A strand proline, approached by tyrosine and glutamate side chains of the starting binder, marks the site considered here. It belongs to a peptidase A2 domain-containing protein from unclassified Candidatus Omnitrophota, and the binder is a 69-residue minibinder. All structures and binding effects described, however plausible, are computed rather than measured.

Target sequence, possibly a single domain of the protein: MSVDFPIGTKVISLGRVTNPVVPILVRTRTGYAPFDFLVDTGADCSMMPVSVAETELGFSFARASQETFFGIEGSGLRVYRGWVSLKIGPYPLRVRCVFSPHERSPLILGRMDVFRHFTIAFDNRFHRIRFTKLTR

Starting binder sequence: MLEVAKRLLREKARREYPDYLVKAYGEPKYDPYTNRYYQYFVLFPKDGSDDGVKERAVYVDAAEVEAAQ

The two are predicted to dock like this:
């Protein structure tokens, strides 16, 4: 019971590096639609820009309070919180998500509500990420 | 070369998933380890079921792309 996501590379100033960005289906106002998420073992929680959540998922944050979210570097980011419905391959999930008000914030697939459901293999031999659904 | 790969990938997606409407996502990419082009597709069940929506990568060999030019 697994799904494979082929992954590529990108070029940064230091050279070519694996780019573990994969399309994840997100439940939007009009149904499931794909979004490119960085699969990030260093992120506690998944993240999405507020603009994406508002325009695609129908969220409203006008009356919501911001909270501080700490990433792997330890610096705080002022965010909103909510739940997002995803499908990773055929597997539906509801995950907690933080919503960044910064337009250039990446979409991140973090550990919360995800890692407990899968063995996740970053496989450089075959240039893929494999999600294997855990049965216990 | 990518336009030929794109056409072949869509045709193959339709053949592999005949019970689905297929919608390409992003652009075709090349995998040098298997010498294949691939593209992700979102697959919408023709019966309209939202629970059946899924995504898959579809592949064509680079040799097929070269032969189709």

That proline, Pro23, forms a largely nonpolar surface with target Phe5, Pro6, Leu25 and Pro34. The binder covers it with strands 3 and 4 and the loop residue Tyr25, while other loops reach target Arg27, Tyr32, Lys87 and His127. Each trial mutates the current lead, initially the starting design.

Trial 1 introduces V42F in binder strand 3, where valine rests against target Leu25 and Pro34. For the V42F variant, the predicted strength of binding shrinks, and the mutation is dropped. The complex can no longer be modelled reliably, so the new contacts are unknown. The ring is probably too bulky for the space valine fills.

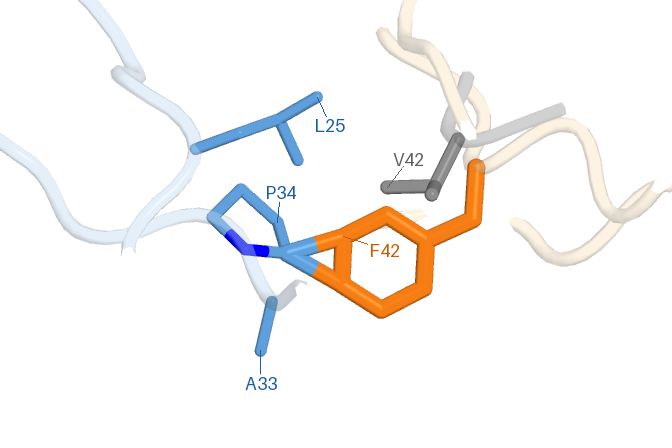
V42F beside target Leu25, Ala33 and Pro34, with the old side chain gray, the new one orange and target residues blue. Only one of the repeated predictions is pictured each time, with dashes for its possible hydrogen bonds; a bond that most other predictions lack is treated as absent in the text.

Trial 2 makes Y33R at a binder loop tyrosine that leans on target His127. As modelled, Y33R is essentially a non-event for binding and is not kept. Arginine retains that contact and hydrogen-bonds to His127 and the backbone of target Asn124 and Arg125. It also brings its positive charge near that of Arg125, which may cancel the benefit.

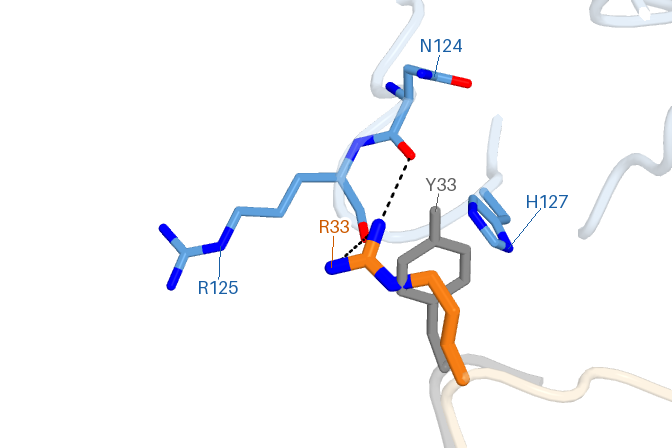
Y33R with target Asn124, Arg125 and His127.

Trial 3 tests Y59H in binder strand 4, where tyrosine only grazes target Pro6. Variant Y59H shows no appreciable change in predicted affinity, and the current lead stands. Histidine also just brushes Pro6, suggesting that neither ring contributes much.

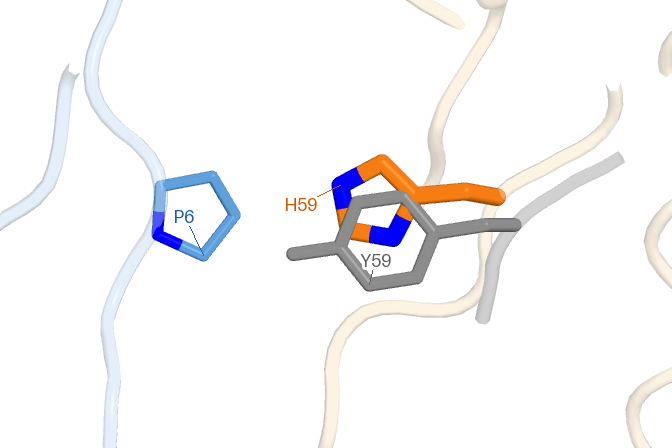
Y59H with target Pro6.

Trial 4 applies R56L to a strand 4 arginine in marginal contact with target Gly89 and Pro90. Variant R56L is predicted to behave as an improved binder and becomes the current lead. Leucine has no persistent contact with the target, so the contacts do not explain the gain. Removing a positive charge or stabilizing the binder's strand might contribute.

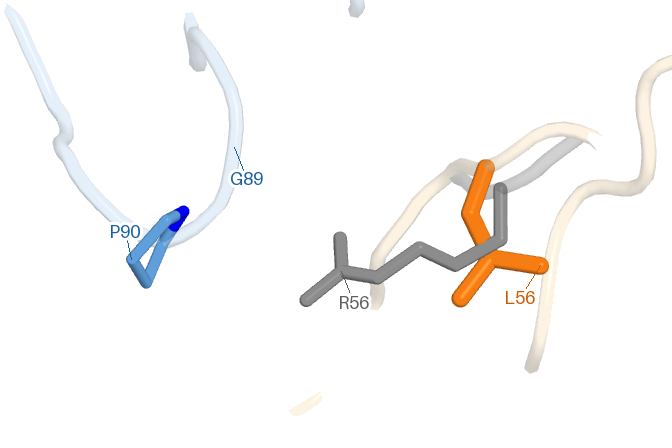
R56L with target Gly89 and Pro90.

Trial 5 places D50L in a binder loop, where aspartate forms a salt bridge with target Arg27 and lies against Tyr32. Due to D50L, the modelled interaction is undermined, and Asp50 stays. Leucine only skims target Arg27, Tyr32 and Lys87. Binder Lys54 gains contact with target Pro90, and binder Glu55 meets target Gly89 and hydrogen-bonds to its backbone, but these apparently cannot replace the charge pair.

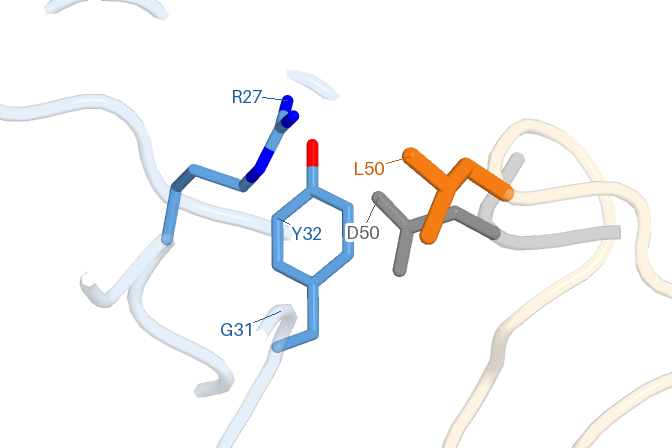
D50L with target Arg27, Gly31 and Tyr32.

Trial 6 introduces G52Y in the same loop, at a glycine that scarcely reaches target Lys87. For this variant, the computed strength of binding shrinks sharply, and glycine is retained. No dependable bound arrangement emerges. Glycine permits backbone angles that other residues disfavor, so tyrosine may distort the loop.

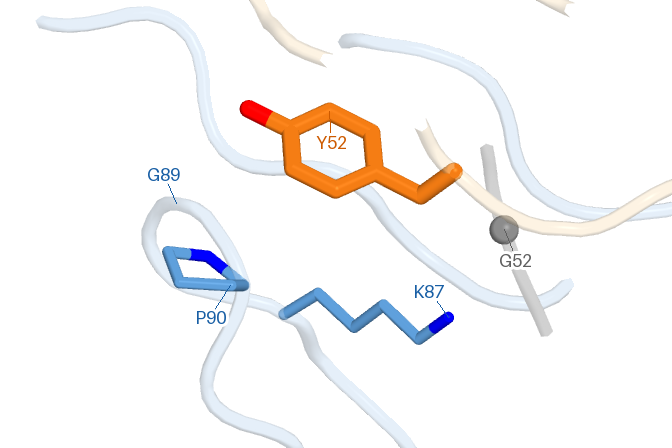
G52Y with target Lys87, Gly89 and Pro90.

Trial 7 makes E55L in strand 4, where glutamate lies over target Pro23 and Leu25. By prediction, E55L is a gain for binding, and it joins R56L in the current lead. Leucine keeps those partners and extends to target Pro34. Binder Asp50 gains contact with target Gly31 and a hydrogen bond to the Tyr32 backbone, while binder Tyr40 loses its hydrogen bond to the backbone of target Pro6. A hydrocarbon side chain likely suits this nonpolar patch better than a carboxylate, which is costly to remove from water.

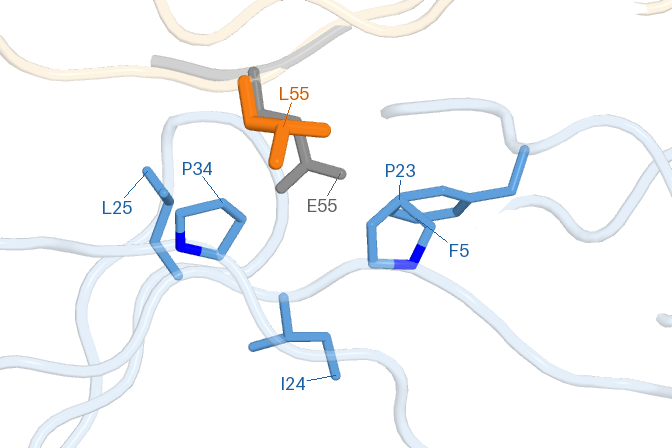
E55L with target Phe5, Pro23, Ile24, Leu25 and Pro34.

Trial 8 tests Y25F at a binder loop tyrosine that contacts target Pro23, Pro34 and Asp36 and hydrogen-bonds to the aspartate. Against the target, variant Y25F has about the same predicted affinity and is not adopted. Phenylalanine preserves the packing and adds target Phe35, while binder Asp50 parts from target Gly31. The lost hydrogen bond appears to offer little net benefit.

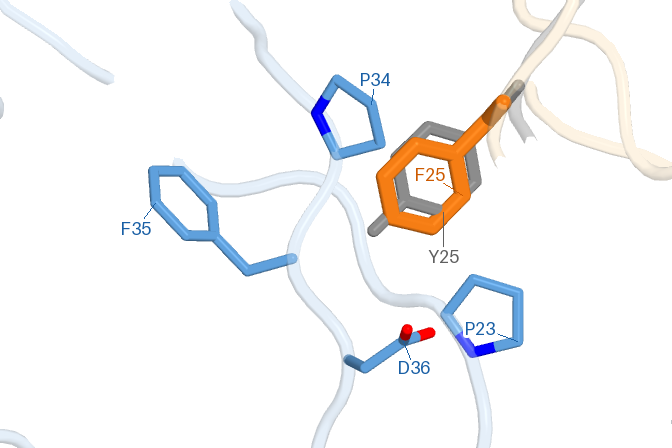
Y25F with target Pro23, Pro34, Phe35 and Asp36.

Trial 9 repeats G52Y, now with Leu55 in the binder and the glycine still at the fringe of target Lys87. The variant behaves in the model as a compromised binder and is set aside. This time tyrosine can be placed, but it too only grazes Lys87. It may strain the loop while adding no useful contact.

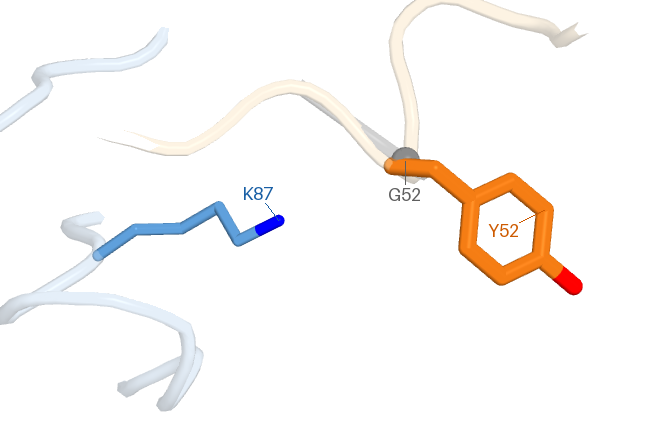
G52Y with target Lys87.

Trial 10 applies Y25A, removing the ring that meets target Pro23, Pro34 and Asp36, along with its hydrogen bond. With Y25A, the predicted interaction is largely undisturbed, and the current lead is unchanged. Alanine reaches only Pro34. Binder Lys54 picks up target Pro90, whereas binder Asp50 loses its links to Gly31 and the Tyr32 backbone, and binder Leu55 leaves Pro34. The ring seems to matter less than its contacts suggest.

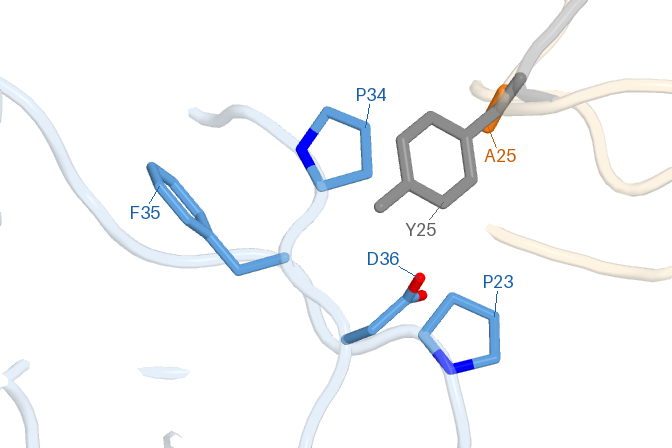
Y25A with target Pro23, Pro34, Phe35 and Asp36.

Trial 11 introduces L55F at the leucine seated on target Pro23, Leu25 and Pro34. For the L55F variant, the expected strength of binding falls steeply, so leucine stays. The binder cannot be positioned with confidence. Since phenylalanine is also nonpolar, its size or flat shape is the likely problem.

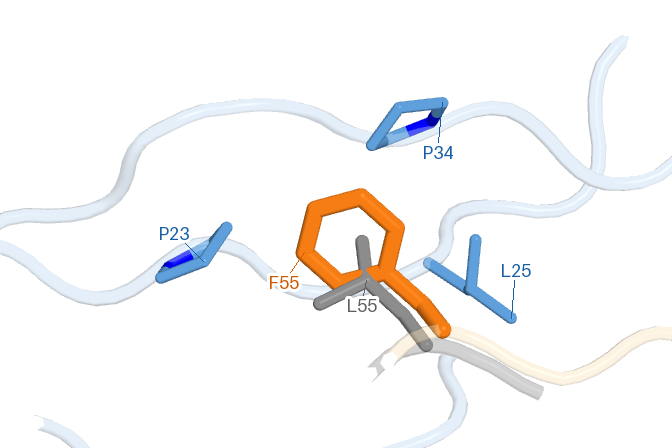
L55F with target Pro23, Leu25 and Pro34.

Trial 12 makes Y40M in strand 3, where tyrosine covers target Phe5, Pro6 and Pro23. As computed, Y40M is a loss for binding and is discarded. Methionine touches the same residues. Binder Val53 gains target Leu25, and binder Leu55 trades target Pro34 for Ile24. An aromatic ring probably fits against the prolines and phenylalanine better than a flexible chain does.

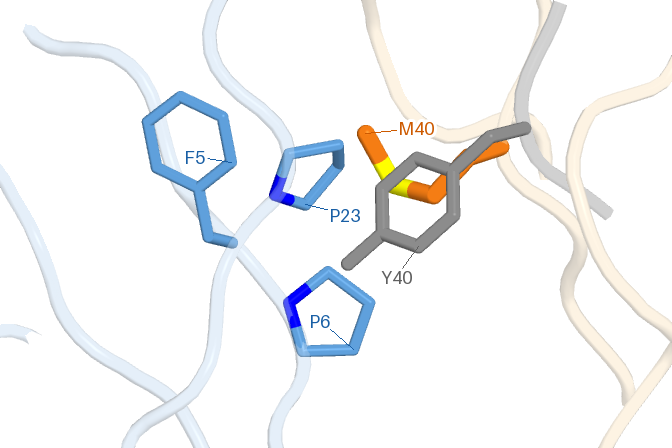
Y40M with target Phe5, Pro6 and Pro23.

Trial 13 tests Y25V, again replacing the tyrosine that spans target Pro23 and Pro34 and hydrogen-bonds to Asp36. Variant Y25V yields no clear change in predicted affinity and is not carried forward. Valine contacts only Pro34, and the shifts elsewhere match those seen with alanine. This supports the view that binder position 25 tolerates side chains of quite different sizes.

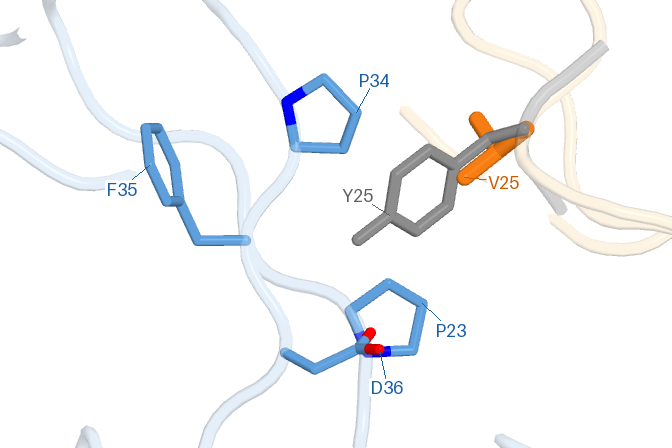
Y25V with target Pro23, Pro34, Phe35 and Asp36.

Trial 14 applies Y59E to the strand 4 tyrosine that lightly touches target Pro6. Variant Y59E is modelled as an improved binder and becomes the current lead, retaining R56L and E55L. Glutamate forms a salt bridge with target Arg128, and binder Lys54 gains target Pro90. The charge pair, which neither tyrosine nor histidine makes, plausibly outweighs the drawbacks: binder Arg36 now lies near the like-charged Arg128, and binder Asp50 loses its links to target Gly31 and the Tyr32 backbone.

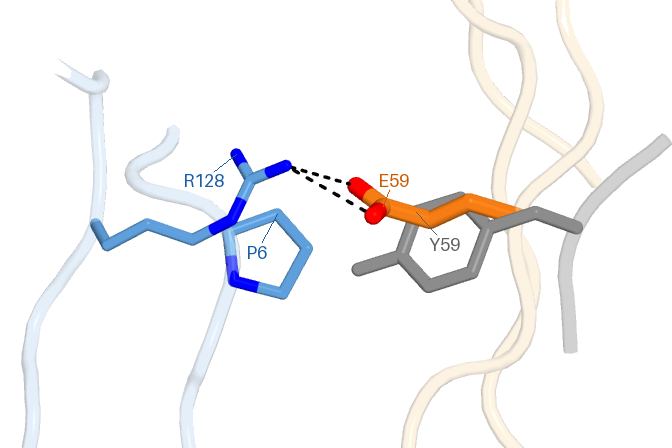
Y59E with target Pro6 and Arg128.

Trial 15 introduces L55H, where leucine rests on target Pro23, Leu25 and Pro34 and now shares a backbone-to-backbone hydrogen bond with target Gly89. Due to L55H, the predicted interaction is severely undermined, and the mutation is rejected. No reliable complex is obtained. Histidine is both polar and ring-shaped, and the phenylalanine result suggests that polarity is not the whole explanation.

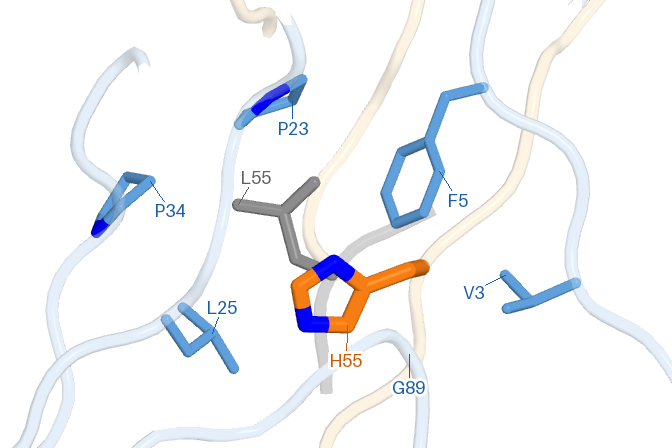
L55H with target Val3, Phe5, Pro23, Leu25, Pro34 and Gly89.

Trial 16 makes L55V at the same leucine, with its contacts to target Pro23, Leu25, Pro34 and Gly89. For the L55V variant, the predicted strength of binding persists, and the current lead keeps leucine. Valine holds only Pro23 and Leu25. Binder Asp50 recovers its links to target Gly31 and Tyr32, binder Val53 replaces Val42 against target Leu25, and binder Lys54 leaves target Pro90. These adjustments may compensate for the smaller aliphatic side chain.

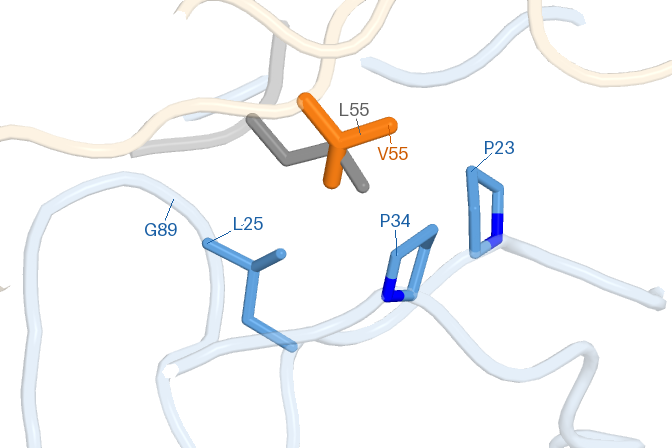
L55V with target Pro23, Leu25, Pro34 and Gly89.

The best design overall is E55L+R56L+Y59E, which has a confidently modelled interface and is predicted to bind far better than the starting design.

Final binder sequence: MLEVAKRLLREKARREYPDYLVKAYGEPKYDPYTNRYYQYFVLFPKDGSDDGVKLLAVEVDAAEVEAAQ

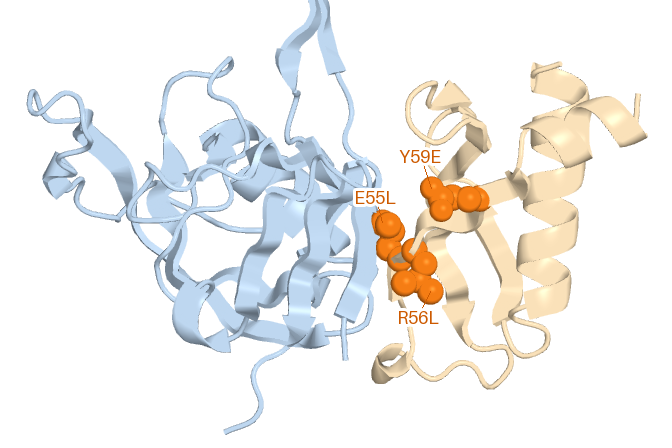
The whole final complex, with the target pale blue, the binder pale orange and the side chains of E55L+R56L+Y59E as orange spheres.

For this target, the predictions favor a closely fitted nonpolar core on binder strands 3 and 4. Position 55 suits a branched aliphatic residue over target Pro23 and Leu25, with leucine and valine about equal. Position 40 prefers tyrosine to methionine against target Phe5, Pro6 and Pro23, and position 42 prefers compact valine to phenylalanine. Around this core, the models favor acidic side chains facing the target's arginines: binder Asp50 with Arg27, and binder Glu59 with Arg128. Leucine is preferred to arginine at binder position 56, although it makes no lasting target contact.

The changes predicted to harm binding are rings at binder positions 42 and 55, glutamate at 55, methionine at 40, leucine in place of Asp50, and tyrosine in place of the loop residue Gly52. The substitutions tried at binder positions 25 and 33 make little predicted difference, even when hydrogen bonds are gained or lost.